The starting design was an 85-residue helical minibinder that lay against a ubiquitin-conjugating enzyme from Ajellomyces capsulatus, covering a helix near the enzyme's N-terminus and the loops on either side. Every structure and outcome here came from computation, and no binding was measured in the laboratory.

Target sequence: MAAVVPRSFRLLEELENGEKGRGAEACSYGLANGDDVTMTNWNGTILGPPHSVHENRIYSVNIKCGENYPDLPPTIHFVSKVNLPCVDPRNGKVDLTKLPRLAIWKREFTMETILLEIRRQAKCYKEMPRDIRAY

Starting binder sequence: MSEYENLSEEDLYELMEKGFKIYKKMKDEVSRKLALSVLLEFISSKRSQKTFESVVAKVKKKYNDPEWQEAYEKLEKLFEELKKS

Here is the predicted structure of the unmutated complex.
Amino acid sequence: MAAVVPRSFRLLEELENGEKGRGAEACSYGLANGDDVTMTNWNGTILGPPHSVHENRIYSVNIKCGENYPDLPPTIHFVSKVNLPCVDPRNGKVDLTKLPRLAIWKREFTMETILLEIRRQAKCYKEMPRDIRAY
Amino acid sequence: MSEYENLSEEDLYELMEKGFKIYKKMKDEVSRKLALSVLLEFISSKRSQKTFESVVAKVKKKYNDPEWQEAYEKLEKLFEELKKS
Repeated sequence: MAAVVPRSFRLLEELENGEKGRGAEACSYGLANGDDVTMTNWNGTILGPPHSVHENRIYSVNIKCGENYPDLPPTIHFVSKVNLPCVDPRNGKVDLTKLPRLAIWKREFTMETILLEIRRQAKCYKEMPRDIRAY
Repeated sequence: MSEYENLSEEDLYELMEKGFKIYKKMKDEVSRKLALSVLLEFISSKRSQKTFESVVAKVKKKYNDPEWQEAYEKLEKLFEELKKS
């Protein structure tokens, strides 16, 4: 049977990838504290998509990769208020079931997968008739 | 620890190779230290000296650059210190 990559090796891969940045710098992520040997607490950023109501904005998130990551998804909270369908307006928590491509979690999904999917939702949100009521 | 016990020698080699490749790509010393601690924990879960020597020997044979030698020496030193405690 093919070996399953352990949590610590998976998180090392994500650390190396997240600090490099990708493409148009759509997102980045890294450890909240470099001394965190468990690699549990992460910070991420999402660049607002061009031609959206989020253009030129940078959104910060806190990411927690629990002990059962990546068998279970991480928890993600926006640092500041944002009006997105997947984000709980009360506390900033991301509801992955509101991101259709990630609604059924799979081990091969990564922190980057989640951040890019959130960004994709932000790009399309201007086409929805929901107003910004909380702000 | 227990997550490593079902791994074949080839799987152990692949994980070791992956860990060293990540270590080499890292430039930040804090990140490199973290990578070494992950590798040390991995090796400690396999206390068979024969398995460890076989896996490391395969990596050394394939990757013999000076940067890789430095990483091997650091890891081997930490592993020997662990065995003394």

The binder's Tyr4, Leu15, Val38, Leu39 and Phe42 surrounded the target's Phe9, while its Ile22, Ala35 and Val38 met the target's Leu12. Nearby, binder Leu34 rested on target Val37 and Met39, and binder Lys18 formed a salt bridge with target Glu13. Each mutant was built on, and compared with, the best design so far, called the incumbent.

The first mutant combined Met26Leu, Ser31Asn and Leu34Ile, and predicted affinity rose. In the binder's loop, residue 26 moved from the target's Leu15 to its Glu16 and Glu19. On the second helix, Ser31 had only grazed the target, whereas Asn31 packed against target Leu15 and hydrogen-bonded to Glu19. Ile34 kept leucine's contacts and added the target's Leu15, Leu31 and Asp35. Fuller coverage of this largely hydrophobic patch may have helped, though no substitution could be credited alone. All three were carried forward.

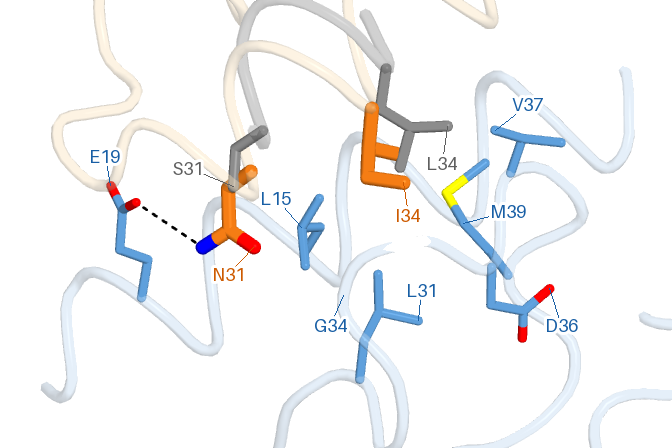
Leu34Ile and Ser31Asn near target Leu15, Glu19, Leu31, Val37 and Met39, with old side chains gray, new ones orange and target residues blue. Throughout, dashed lines are the polar contacts of just the one model drawn; some don't hold up in repeat predictions, and the text doesn't count them.

Val30Ser with Phe42Leu raised predicted affinity and became the incumbent. Both second-helix positions kept their partners, Ser30 on the target's Gly34 and Leu42 on its Phe9. Elsewhere, binder Ala35 and Val38 regained packing on target Leu12 and Ser8, respectively, and binder Asp28 no longer lay close to the like charge of target Glu19. The smaller side chains may have let the helix settle better.

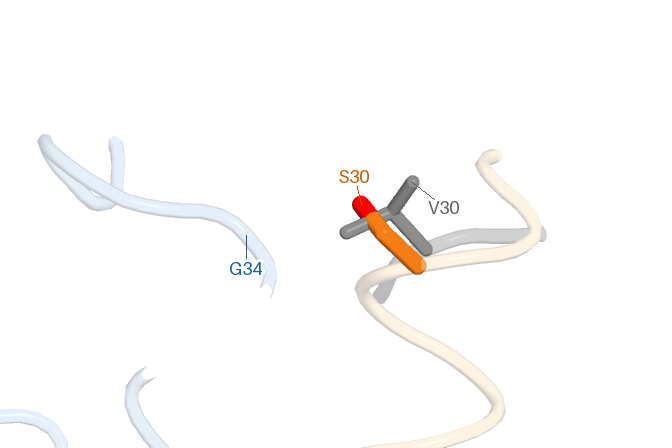
Val30Ser beside target Gly34.

With Lys25Gln, Leu26Arg and Ile34Phe, predicted affinity fell sharply. Neutral Gln25, on the first helix, gave up lysine's salt bridge to target Glu16. Arg26 formed its own with target Glu19, but binder Lys27 lost its backbone hydrogen bond to that residue. Phe34 left the target's Met39 and reached toward its Gly34 and Asp36. The missing charge pair or an ill-fitting ring could each have outweighed the new salt bridge.

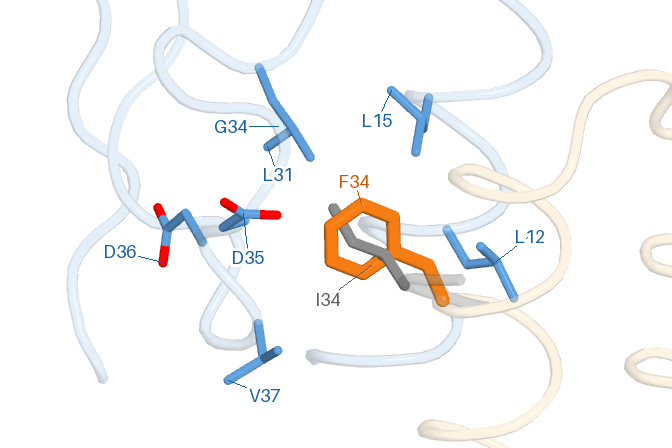
Ile34Phe among target Leu15, Leu31, Gly34, Asp36 and Val37.

Asn31Ser and Glu73Asp left predicted affinity about level, so the incumbent stayed. This time serine matched asparagine, packing on target Leu15 and hydrogen-bonding to Glu19, while binder residue 73, on the fourth helix, remained off the interface. Either small polar residue apparently served at position 31, suggesting that the first mutant's gain owed more to positions 26 and 34.

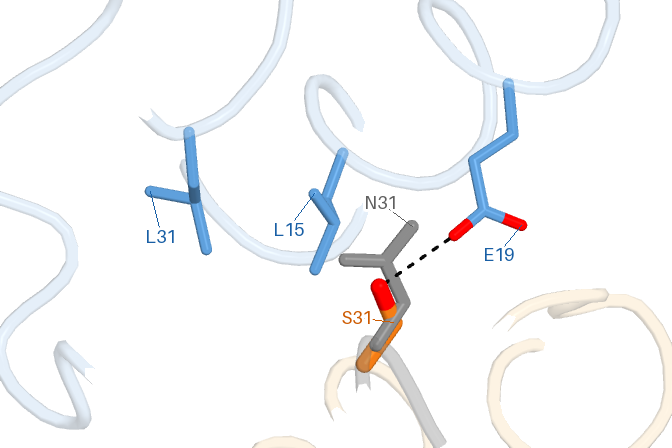
Asn31Ser near target Leu15, Glu19 and Leu31.

Predicted affinity dropped steeply for Asn6Tyr, Asp11Val and Gly19Phe. The binder adopted a different pose, in which Tyr6, in its opening loop, found the target's Pro6. On the first helix, Val11 lost aspartate's contact with target Met1, and Phe19 made no lasting contact. The glycine it replaced had lain just within reach of target Phe9, so a ring there may have been too large for the original arrangement.

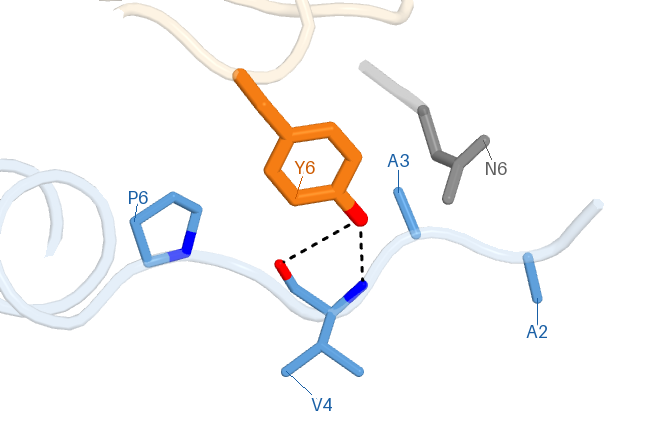
Asn6Tyr near target Ala3, Val4 and Pro6, with the old binder laid onto the new pose.

Leu26Ile and Asp28Thr, both in the loop between the first two helices, made little difference to predicted affinity and were not kept. Isoleucine packed on target Glu16 and Glu19 as leucine had. Threonine retained the backbone hydrogen bond to target Glu19 and added one from its side chain. An exposed hydrogen bond competes with water, which may explain why it brought no clear gain.

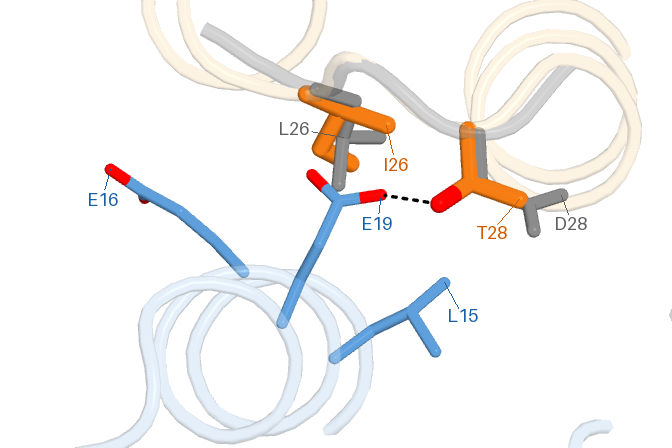
Leu26Ile and Asp28Thr near target Leu15, Glu16 and Glu19.

Predicted affinity also held steady with Glu3Asp and Leu7Ala, in the binder's opening loop, and the incumbent remained. Glu3 had packed on target Pro6 and hydrogen-bonded to Ser8 and the backbone of Arg7, all of which the shorter aspartate lost. Neither leucine nor alanine at position 7 engaged the target. Glu3's contacts therefore seemed dispensable.

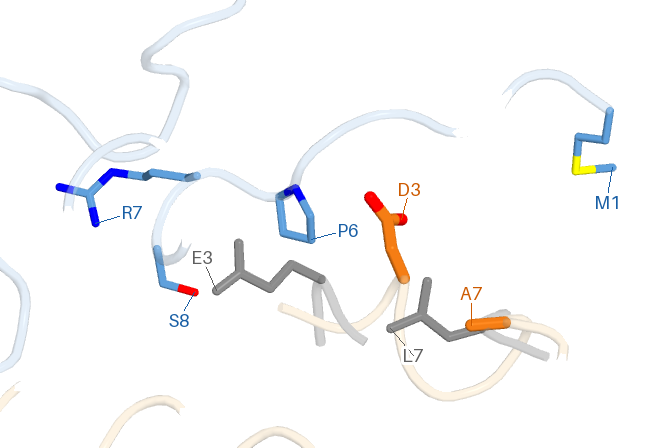
Glu3Asp and Leu7Ala near target Met1, Pro6, Arg7 and Ser8.

The mutant carrying Glu3Lys and Val38Phe suffered a large fall in predicted affinity. Lys3 only brushed target Ser8, and brought positive charge toward the neighborhood of target Arg7. Phe38, on the second helix, kept valine's partners, the target's Ser8, Phe9 and Leu12. However, binder Tyr4 and Leu39 came off target Phe9, and binder Ala35 came off target Leu12. Since losing Glu3's contacts had been tolerated, the likelier causes were the reversed charge or a ring wedging the core apart.

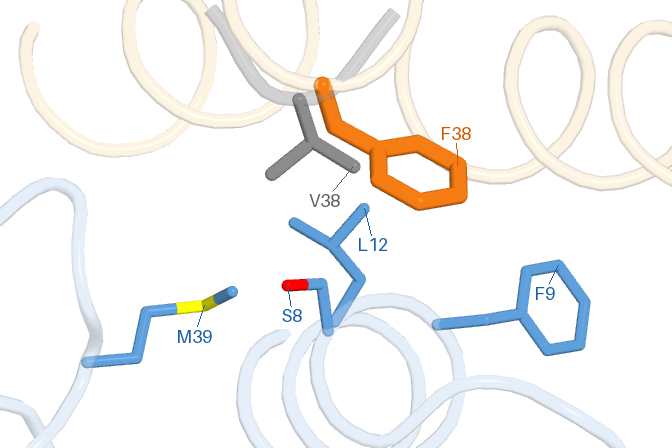
Val38Phe among target Ser8, Phe9, Leu12 and Met39.

Gly19Ile together with Asn31Trp lowered predicted affinity. Ile19 packed on the target's Phe9 and Leu12, and Trp31 spread to its Arg22, Gly30 and Leu31 while giving up the hydrogen bond to Glu19. Binder Lys18 also lost its salt bridge, and binder Tyr4 traded packing on target Phe9 for hydrogen bonds. The added bulk seemed to make new contacts at the expense of established ones.

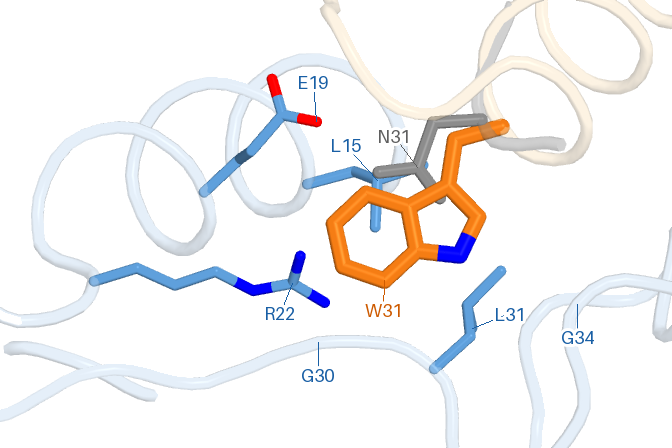
Asn31Trp near target Leu15, Glu19, Arg22, Gly30 and Leu31.

For Asp11His and Ser37Glu, predicted affinity was essentially unchanged, and neither was adopted. Binder residue 11 switched from the target's Met1 to its Ala3, while binder residue 37 still rested on target Val37. Both appeared to be rim positions that tolerated a change in size and charge.

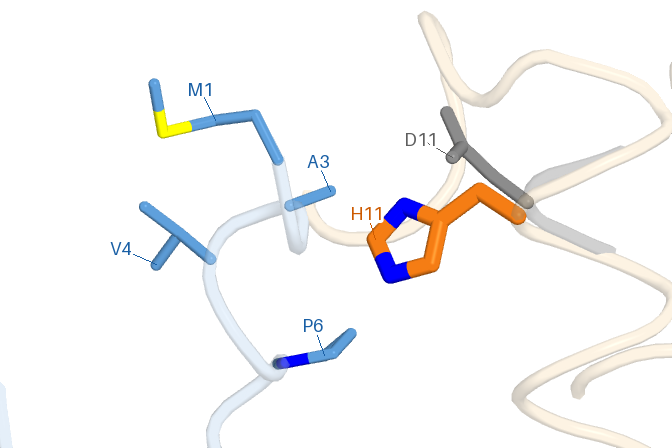
Asp11His near target Met1, Ala3, Val4 and Pro6.

Ile22Phe, Ile34Met and Ala35Leu sent predicted affinity far down. The pose shifted, and Phe22, on the first helix, reached into the patch of target Leu31, Val37 and Met39 that binder Ile34 had occupied. Met34 held only target Val37, and Leu35 lost alanine's contact with target Leu12. Enlarging side chains on both helices probably overfilled the space around that leucine.

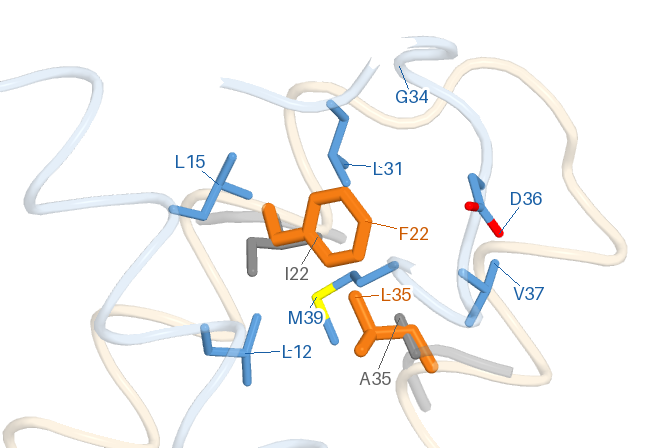
Ile22Phe and Ala35Leu near target Leu12, Leu15, Leu31, Val37 and Met39, with the old binder laid onto the new pose.

Lys27Met with Val38Ala neither raised nor lowered predicted affinity appreciably, leaving the incumbent in place. Met27 kept the loop's backbone hydrogen bond to target Glu19 and added packing there. Ala38 retained target Leu12 but no longer reached Ser8 or Phe9. Unless the two effects canceled, position 38 accepted a smaller side chain more readily than a larger one.

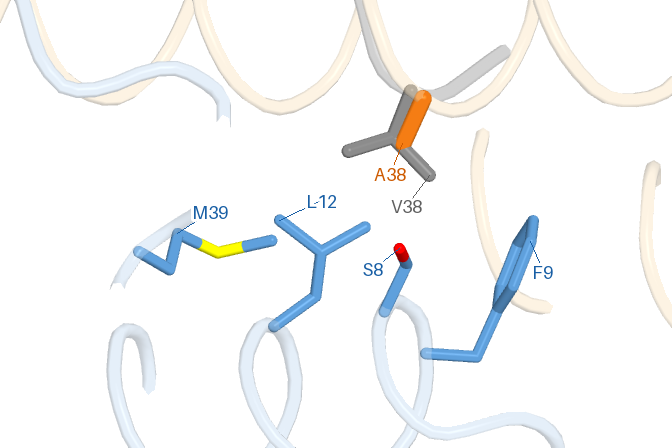
Val38Ala near target Ser8, Phe9, Leu12 and Met39.

A steep fall in predicted affinity followed Glu3Arg, Leu15Val and Leu26Val. Arg3 lost glutamate's hydrogen bonds and only skimmed the like-charged target Arg7. The shorter valines each dropped a partner, target Pro6 for binder residue 15 and target Glu19 for binder residue 26. The binder's Tyr4, Val38 and Leu39 also left target Phe9. A loosened cluster around that ring was a plausible cause, although charge repulsion could have contributed.

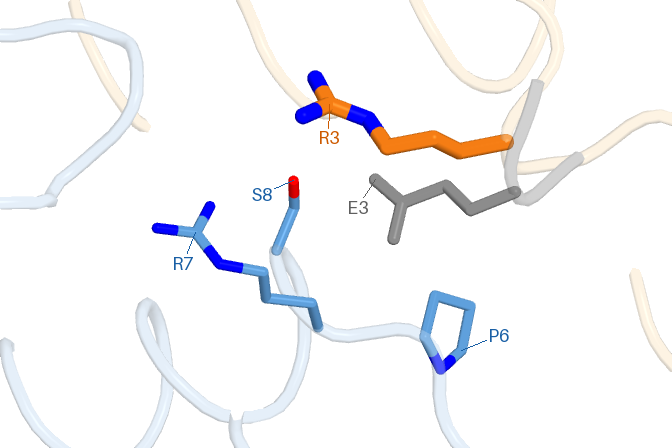
Glu3Arg near target Pro6, Arg7 and Ser8.

Leu7Tyr and Lys18Met brought a rise in predicted affinity, and both entered the incumbent. Where leucine had made no lasting contact, Tyr7 packed on the target's Ala3 and Pro6 and hydrogen-bonded to the backbone of its Val4. Tyrosine suits such an exposed loop, offering a flat face for proline and a hydroxyl for the main chain. Met18 gave up the salt bridge to target Glu13 but packed on both that residue and Phe9. Binder Tyr4 also replaced Glu3 as the hydrogen-bond partner of target Ser8. Either substitution, or both, could have supplied the gain.

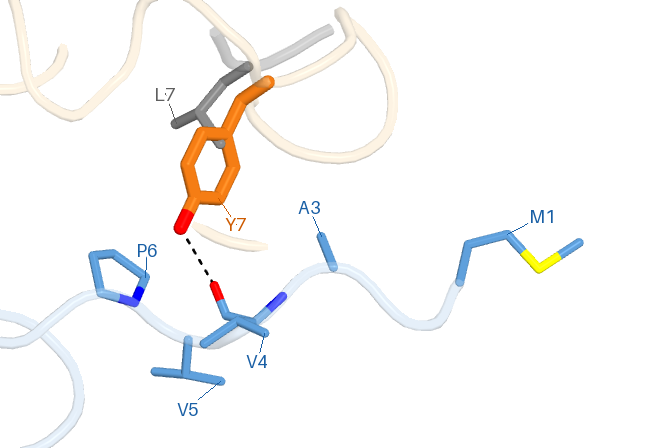
Leu7Tyr beside target Ala3, Val4, Val5 and Pro6.

Predicted affinity fell with Leu42Phe and Gln69Glu. Binder residue 42 packed on target Phe9 either way, and residue 69, on the fourth helix, stayed clear of the target, so the contacts did not explain the loss. Still, leucine at position 42 had belonged to the better design in both comparisons, which suggested a preference for it over phenylalanine.

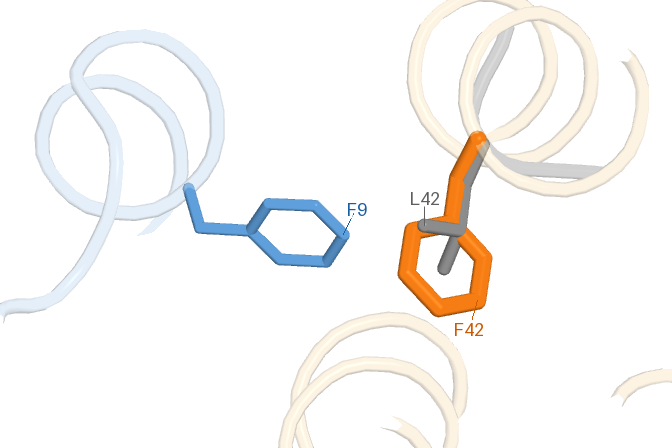
Leu42Phe beside target Phe9.

Tyr23Ala, Lys25Asn and Asp28Lys cut predicted affinity severely. Asn25 lost the packing and salt bridge with target Glu16, and Lys28 lost the backbone hydrogen bond to target Glu19. Ala23 now touched target Val37, which the much larger tyrosine had not, implying that the first helix had moved. Binder Ile34 and Leu39 also slipped off target Leu31 and Phe9, respectively. Losing the anchor on the acidic edge, or tyrosine's support within the binder, may have been responsible.

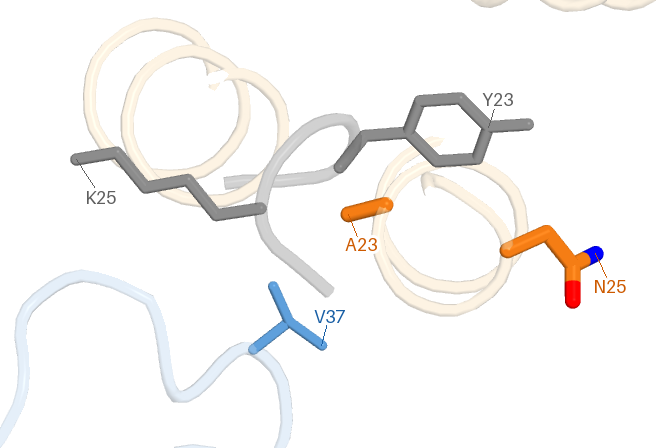
Lys25Asn and Tyr23Ala with target Val37, the old binder laid onto the new pose.

The best design overall was thus the mutant that introduced Leu7Tyr and Lys18Met, which also inherited Met26Leu, Val30Ser, Ser31Asn, Leu34Ile and Phe42Leu. Its predicted affinity stood far above that of the starting design, and its interface was modeled with confidence.

Final binder sequence: MSEYENYSEEDLYELMEMGFKIYKKLKDESNRKIALSVLLELISSKRSQKTFESVVAKVKKKYNDPEWQEAYEKLEKLFEELKKS

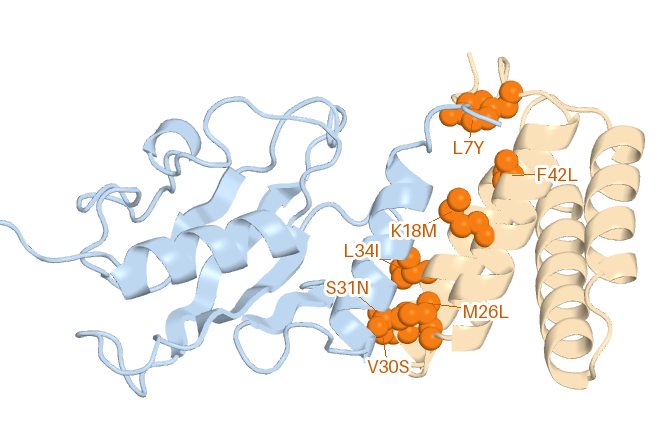
The whole final complex, with the target pale blue, the binder pale orange and side chains that differ from the start as orange spheres.

Against this target, the predictions favored a close-fitting hydrophobic core around its Phe9 and Leu12, supplied by the binder's Tyr4, Leu15, Met18, Ile22, Leu39 and Leu42, with small residues at 19, 35 and 38. They favored isoleucine at binder position 34 for the target's Leu15, Leu31, Val37 and Met39, and tyrosine at position 7 for its N-terminal loop. Along the acidic edge of target Glu16 and Glu19, the preferred binder had lysine at 25, leucine or isoleucine at 26, a loop backbone able to hydrogen-bond, and asparagine or serine at 31.

The features to avoid, each inferred from combined substitutions, were added bulk at binder positions 19, 22, 31, 34, 35, 38 and 42, valine at 15 or 26, positive charge at 3, and loss of Lys25. New contacts tended to accompany higher predicted affinity only when the core kept its fit.